# Reading antibody side-chain replacements against a YwbE family protein

An arginine near the end of a short, polar helix is the most distinctive residue of this site on a YwbE family protein. Neighbouring loops and strands add hydrophobic and acidic side chains.

Target sequence: MGPERQATTRSAIKAGITVDVVQKQDQRSGTLTRGVVSAILTNSATHPHGIKVRLTDGRVGRVQAIINTGADAGQKS

Starting antibody Fv: VH: EVKLDETGGGLVQPGRPMKLSCVASGFALSLLWVNWVRQSPEKGLEWVAQIIAWYASGETYYSDSVKGRFTISRDDSKSSVYLQMNNLRVEDMGIYYCTGRYSDTEYWGQGTSVTVSS VL: DVVMTQTPLSLPVSLGDQASISCRSSQSLLHSGGYNDLRWYLQKPGQSPKVLIYKASNRDSGVPDRFSGSGSGTDFTLKISRVEAEDLGVYFCSQTLSLPITFGGGTKLEIK

In silico complex, binder last:
């Protein structure tokens, strides 16, 4: 499953995983915020712009990448 | 190691087309904000076109100097971004770089030379 | 369009000198998220530009701590505390806060 399919599919996202999200104010810049998911806010099975989550520090954004153990997002190992 | 490799440059007569390619390796292309930037002695570094990351599907942007003549596109299955350049002008000549950005990290290719001369 | 103005155009130095390069923008580069959208690049002879500093003051991975960026709004400075031979080349600033992305005209750091 590619990075965009993981980020747009609710079932691929769980509380406790590390993600990179885009916050509303950062959509034009493309700056991402890394954090741990505390809640999944999108109710649908998919969302074309990324599953909306709340991070443990309270920030909200749409998932762009799921961060795997020890790897940067999108890197091919 | 993340790499961006530009190809397709060369000599072209004014009014003719040329297509540049940029192949990404070591990173998922769909996560990158990709720009074409050109460099010439007269104008320095000049932004040409942008195609943004996967979540803004179909969104492309162009400098006023190339709008209507150039088309940026992406094929994620080939890990490639393209710049179709139509009706080339002498002022389009320079070294064309493909750049990719993920959040604060930015990658540059080595560049491909475009010479527009009769 | 945001105009980026660098000074000086040429900066001759001796190895070990401190160097200081200025970049001024025609509009504020302060992003709504509280950071300045300014990057510094070094282009060594025969190479493509490489990022040194992002968000005005953050060193990119692998960039020595003798490089530092400062400034806010419209006025930014890159300093090199002790110039080494590998630092020679042309330095550019850029902004991506708004399209078109724009670059400074460059500052050539060269040996006296």
């Amino acid at each position: 499953m590619g990075p965009e399919r993981q980020a747009t599919t609710r079932s691929a996202i769980k509380a406790g995983i590390t993600v990179d999200v885009v916050q509303k104010q950062d959509q034009r810049s493309g700056t991402l915020t890394r954090g741990v998911v505390s809640a999944i806010l999108t109710n649908s099975a998919t969302h074309p712009h990324g599953i909306k989550v709340r991070l443990t520090d309270g920030r909200v954004g749409r998932v762009q990448a799921i961060i795997n153990t020890g790897a940067d997002a999108g890197q091919k190992s | 190691e993340v790499k961006l490799d530009e190809t397709g440059g060369g000599l072209v007569q004014p009014g003719r087309p040329m297509k540049l390619s940029c192949v990404a390796s070591g990173f998922a292309l769909s996560l990158l904000w990709v720009n074409w930037v050109r460099q010439s002695p007269e104008k320095g570094l000049e932004w040409v076109a942008q195609i943004i990351a996967w979540y803004a599907s179909g969104e492309t942007y162009y400098s006023d100097s190339v709008k209507g003549r150039f088309t940026i596109s992406r094929d994620d299955s080939k890990s490639s971004v393209y710049l179709q350049m139509n009706n080339l002008r002498v002022e389009d000549m320079g070294i064309y770089y493909c750049t990719g950005r993920y959040s604060d990290t930015e990658y540059w290719g080595q560049g491909t030379s475009v010479t527009v001369s009769s | 369009d945001v105009v980026m103005t660098q000074t000086p155009l040429s900066l001759p130095v001796s190895l070990g000198d401190q160097a200081s390069i200025s970049c001024r923008s025609s509009q504020s580069l302060l992003h709504s998220g509280g950071y300045n959208d300014l990057r510094w690049y070094l282009q060594k002879p025969g190479q493509s530009p490489k990022v040194l500093i992002y968000k005005a003051s953050n060193r990119d991975s692998g960039v020595p701590d003798r490089f530092s960026g400062s400034g806010s709004g419209t006025d930014f400075t890159l300093k090199i505390s002790r110039v080494e031979a590998e630092d020679l080349g042309v330095y550019f600033c850029s902004q991506t806060l708004s399209l078109p992305i724009t670059f400074g005209g460059g500052t050539k750091l060269e040996i006296k």

All structures and binding effects here were computed, so treat them as plausible estimates rather than measurements. H: and L: mark the antibody's heavy and light chains, each numbered sequentially, and unprefixed residues belong to the target. Each design was made from, and compared with, the best one so far, called the template.

## H:G26S and H:R101Y

With H:G26S and H:R101Y, predicted binding was greatly reduced. H:Gly26 in CDR-H1 had only grazed Gln75 and Lys76, while H:Arg101 in CDR-H3 had hydrogen-bonded to the Ser29 backbone. The variant could not be placed reliably, and neither replacement could be blamed alone.

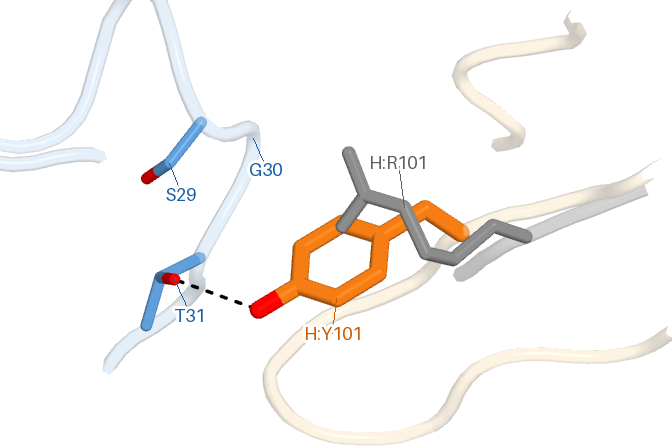
H:R101Y near Ser29, Gly30 and Thr31, with the old side chain gray, the new one orange and target residues blue. Here and below, any dashes link polar atoms that lie close in one sampled model; a bond that most other predictions lack is treated as absent in the text.

## H:L31I and H:D104L

Pairing H:L31I with H:D104L reduced predicted binding. H:Leu31 had rested against Pro3 and Ala65, whereas H:Asp104 had scarcely reached Thr31. Either branching nearer the backbone or losing a charge might have disturbed the loops, but no dependable pose emerged.

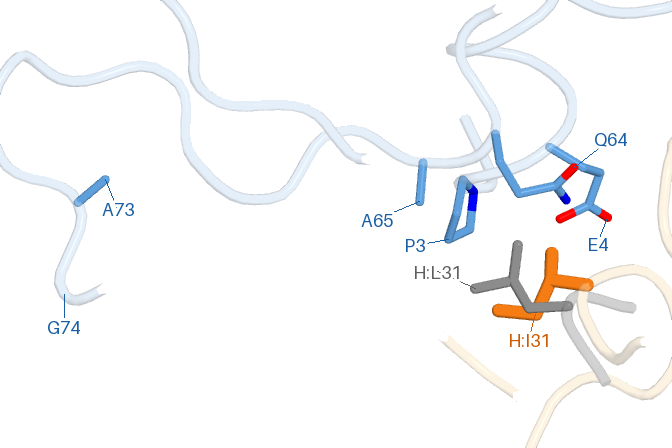
H:L31I beside Pro3, Glu4 and Ala65.

## H:R101Y and H:Y102R

Predicted binding was sharply reduced by the swap H:R101Y and H:Y102R. H:Tyr102 had hydrogen-bonded to Asp20 and lain against Asp20, Leu32 and Ala73, while its neighbour held Ser29. The new pose was uncertain, but since composition stayed the same, the placement of these groups apparently mattered.

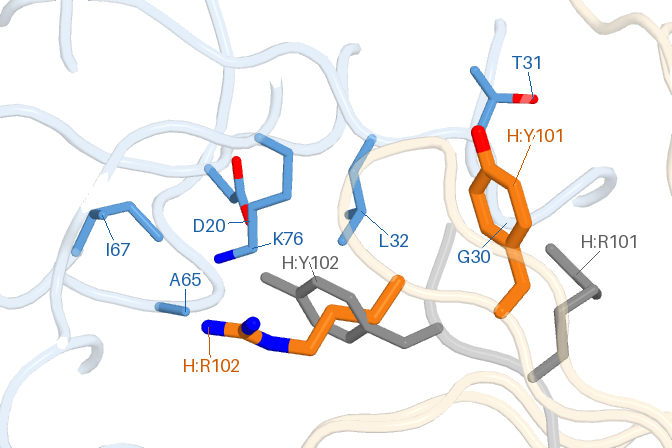
H:R101Y and H:Y102R with Asp20, Thr31 and Leu32.

## L:Y35L

On its own, L:Y35L reduced predicted binding. This CDR-L1 tyrosine had hydrogen-bonded to Ser29 and Thr31 and leaned on the latter. Leucine offers neither hydroxyl nor ring, which may explain why the design found no convincing pose.

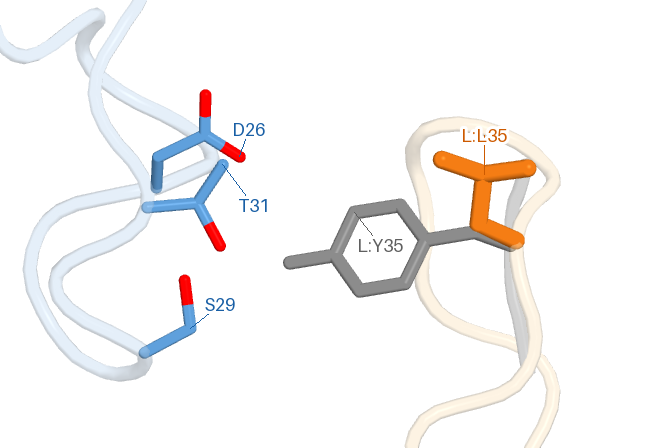
L:Y35L laid onto the template's pose, near Asp26, Ser29 and Thr31.

## H:Y102E

H:Y102E left predicted binding much reduced. No trustworthy pose remained. Glutamate probably gave up the ring's packing against Leu32 while bringing a negative charge toward the tyrosine's acidic partner, Asp20.

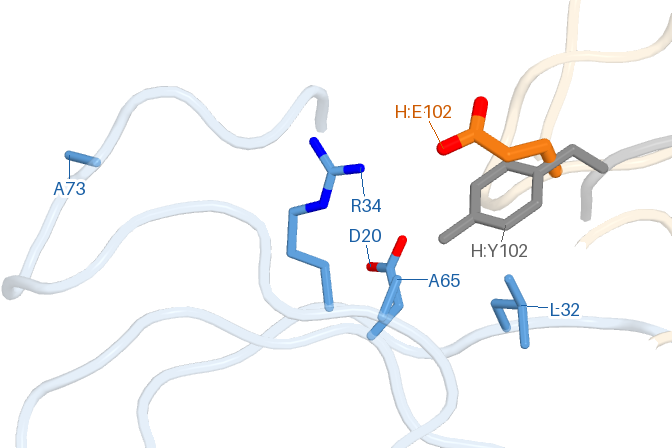
H:Y102E among Asp20, Leu32 and Arg34.

## H:R101P

Predicted binding was also greatly reduced by H:R101P. Proline cannot donate the hydrogen bond that arginine had made to Ser29, and it restricts the loop's backbone. Either could have mattered, though the pose was too uncertain to tell.

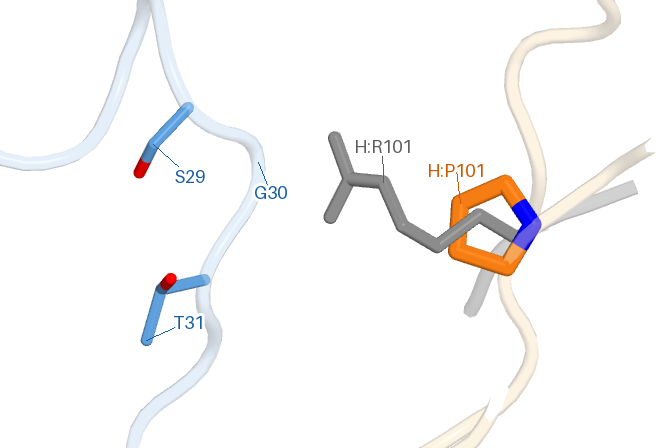
H:R101P overlaid on the template's pose, beside Ser29, Gly30 and Thr31.

## H:W54D and H:R101T

Together, H:W54D and H:R101T strongly reduced predicted binding. H:Trp54 in CDR-H2 had covered His49 and Gln64. Aspartate may have been unwelcome near Glu4, or threonine too short to reach Ser29, but without a reliable pose both remained guesses.

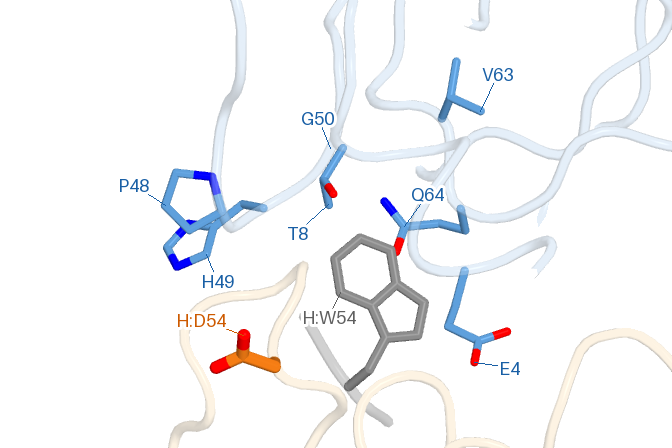
H:W54D near Glu4, His49 and Gln64.

## H:F27Y and H:R101M

The design carrying H:F27Y and H:R101M showed reduced predicted binding. H:Phe27 had lain along Ala73, Gly74 and Gln75, and the new contacts could not be assigned. Methionine is long but lacks a side-chain donor for Ser29, although the added hydroxyl in CDR-H1 could also have contributed.

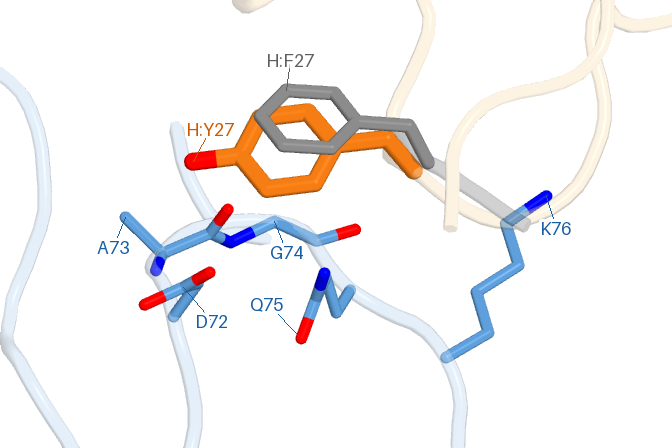
H:F27Y superimposed on the template's pose, alongside Ala73, Gly74 and Gln75.

## H:W33L and L:Y35T

Predicted binding was reduced with H:W33L and L:Y35T. H:Trp33 had spanned Arg28, Ser29 and Gly30, but leucine reached only Arg28, and L:Thr35 made no lasting contact. The pose shifted, giving H:Gln50 a hydrogen bond to the Arg28 backbone but costing packing at H:Phe27 and H:Ala28. The gains apparently did not make up for shrinking both aromatics.

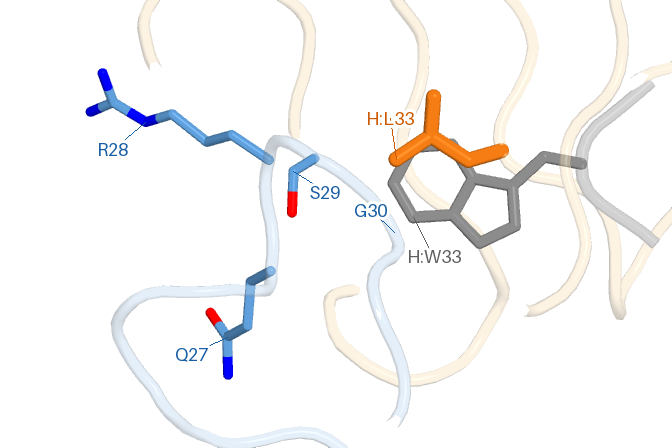
H:W33L against Gln27, Arg28, Ser29 and Gly30.

## H:Y55I and H:R101Q

H:Y55I with H:R101Q improved predicted binding, and this design replaced the starting Fv as the template. H:Gln101 kept the Ser29 backbone bond, while H:Ile55 met Gln27 where tyrosine had met His49.

In the shifted pose, H:Trp33 traded packing against Arg28 and Ser29 for a hydrogen bond to the Gln27 backbone, and framework H:Tyr61 settled against Arg28. Like arginine, glutamine carries a donor on a flexible arm, which tyrosine, proline, threonine and methionine do not. That may explain its acceptance, but the gain belonged to the pair.

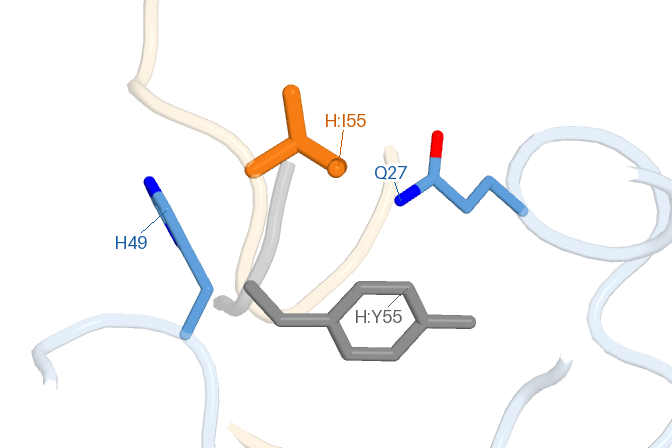
H:Y55I near Gln27 and His49, with the old binder laid onto the new pose.

## H:A28T and L:T96N

Adding H:A28T and L:T96N improved predicted binding, so both were carried forward. H:Thr28 brushed Pro3 and Glu4, where alanine had lacked a steady contact. In CDR-L3, L:Asn96 kept threonine's backbone bond to Arg28, added side-chain hydrogen bonds to Arg28 and the Ser29 backbone, and nestled against Ser29. L:Leu97 lost its backbone bond to Arg28. The amide seemed well suited to this polar helix end, though it was never tested alone.

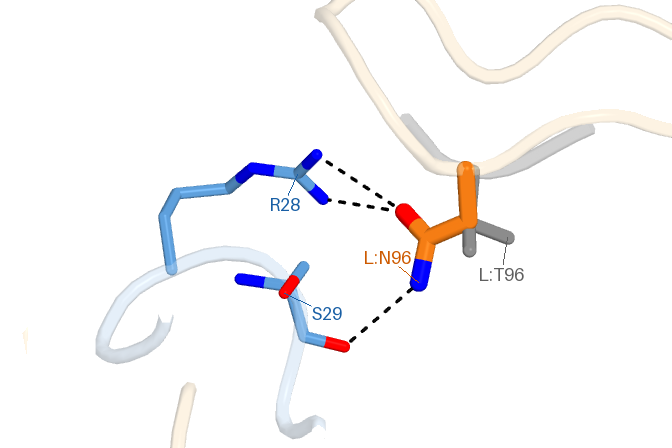
L:T96N beside Arg28 and Ser29.

## H:W54K

Predicted binding improved with H:W54K, which joined the template. The tryptophan's backbone had hydrogen-bonded to His49, whereas lysine only skimmed Glu4 and His49. Attraction to Glu4 was plausible, but the contacts did not really explain the gain.

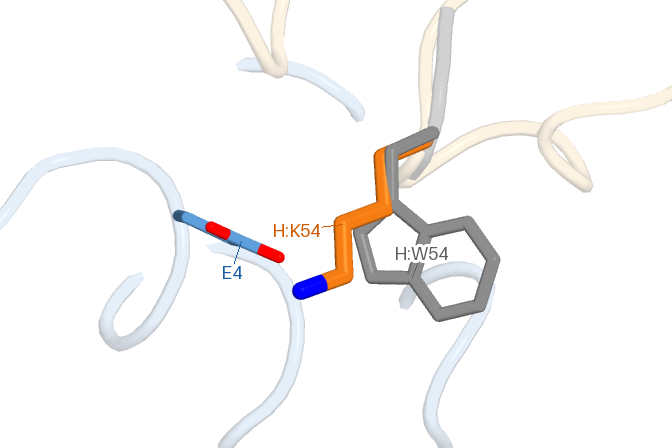
H:W54K near Glu4.

## H:I55P

H:I55P left predicted binding essentially unchanged and was not kept. By now, H:Ile55 sat against Glu4, Thr8, His49 and Gln64. Proline retained the Glu4 packing and made backbone hydrogen bonds with Gly50 and Gln64, while H:Lys54 gained a salt bridge to Glu4. These additions may have offset the lost packing.

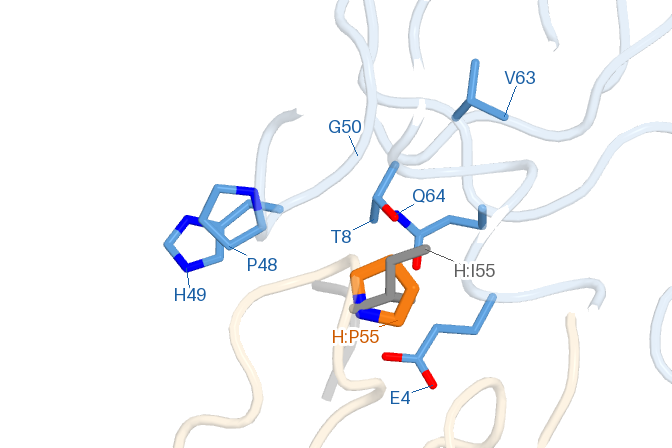
H:I55P among Glu4, His49, Gly50 and Gln64.

## H:I55L

With H:I55L, predicted binding was about the same, so isoleucine stayed. Leucine packed only against Glu4 and Gln64, and the H:Lys54 salt bridge appeared again. The position seemed tolerant of different aliphatic shapes.

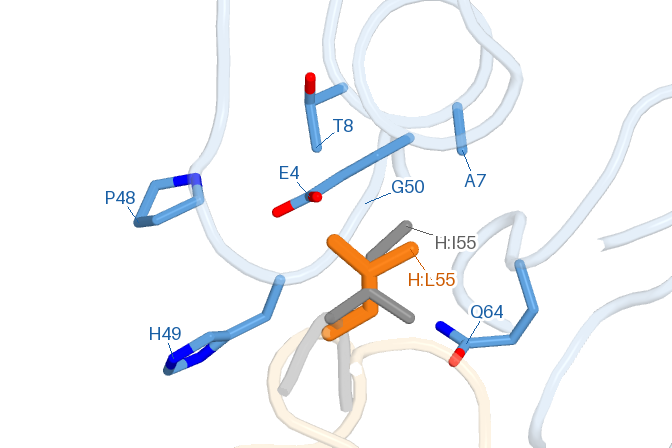
H:I55L with Glu4, Thr8, His49 and Gln64.

## L:L99Y

The replacement L:L99Y greatly reduced predicted binding. Both side chains lay against Arg28, but with tyrosine present, H:Ile52 lost its own contact there. The larger ring may have crowded the space around the arginine, though the visible change was small for such a loss.

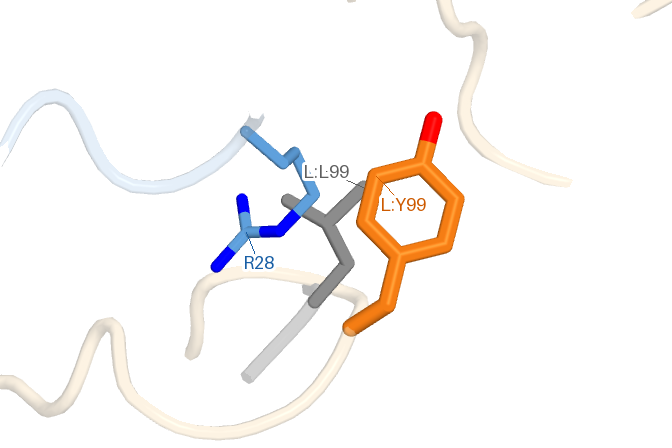
L:L99Y next to Arg28.

## H:S30G and H:Y102M

Predicted binding was heavily reduced by H:S30G with H:Y102M. Glycine lost the serine's hydrogen bond to Glu4. Methionine lost the tyrosine's bond to Asp20 and only grazed Leu32 and Ala65. H:Leu31 took over packing against Glu4 from H:Ile55. Either missing hydroxyl, or the missing ring, could have been responsible.

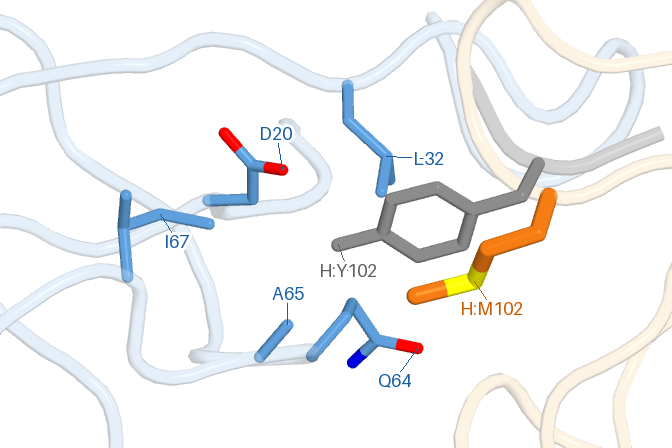
H:Y102M near Asp20, Leu32 and Ala65.

## L:S32Y

After L:S32Y, predicted binding was effectively unchanged, and the template stood. Serine had hardly reached Gln25, whereas tyrosine hydrogen-bonded to Gln23, Gln25 and Asp26 and rested on Gln25 and Asp26. H:Lys54 also paired with Glu4. Perhaps the new bonds merely repaid the cost of taking these polar groups out of water.

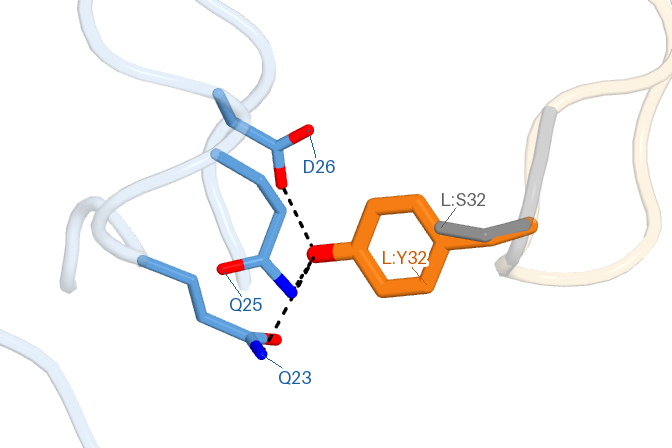
L:S32Y beside Gln23, Gln25 and Asp26.

## H:A28T, H:W54K, H:Y55I, H:R101Q and L:T96N together

The best design carried these five replacements. Its predicted binding was greatly improved over the start, and its interface was modelled with confidence.

Final sequence: VH: EVKLDETGGGLVQPGRPMKLSCVASGFTLSLLWVNWVRQSPEKGLEWVAQIIAKIASGETYYSDSVKGRFTISRDDSKSSVYLQMNNLRVEDMGIYYCTGQYSDTEYWGQGTSVTVSS VL: DVVMTQTPLSLPVSLGDQASISCRSSQSLLHSGGYNDLRWYLQKPGQSPKVLIYKASNRDSGVPDRFSGSGSGTDFTLKISRVEAEDLGVYFCSQNLSLPITFGGGTKLEIK

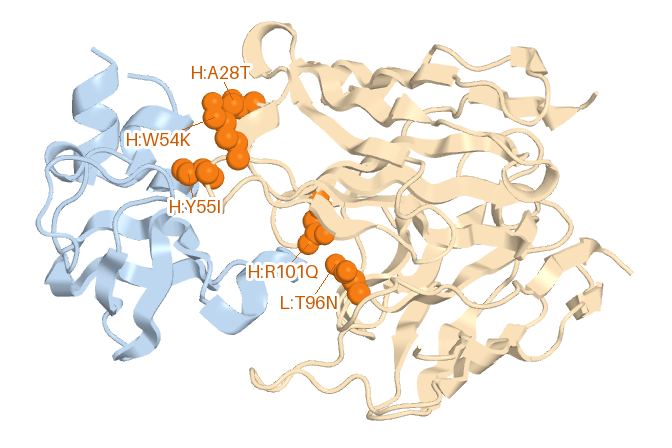
The whole final complex, with the target pale blue, the binder pale orange and the side chains changed from the start as orange spheres.

## What this target wants from a binder

The predictions favored surrounding Arg28 with H:Ile52, H:Tyr61 and L:Leu99, while amides at H:Gln50, H:Gln101 and L:Asn96 hydrogen-bonded to the backbone at the helix end. Aromatics able to donate hydrogen bonds suited the adjoining surface: H:Trp33 at Gln27 and Gly30, L:Tyr35 at Thr31, and H:Tyr102 at Asp20 and Leu32. Near Glu4, the favored design had a hydroxyl at H:Ser30, a positive charge at H:Lys54 and an aliphatic side chain at H:Ile55, where leucine or proline served about equally.

The predictions argued against proline in place of H:Gln101, an acid in place of H:Tyr102, an aliphatic substitute for L:Tyr35 and a bulky ring in place of L:Leu99. Extra contacts around Gln25 brought no clear predicted benefit.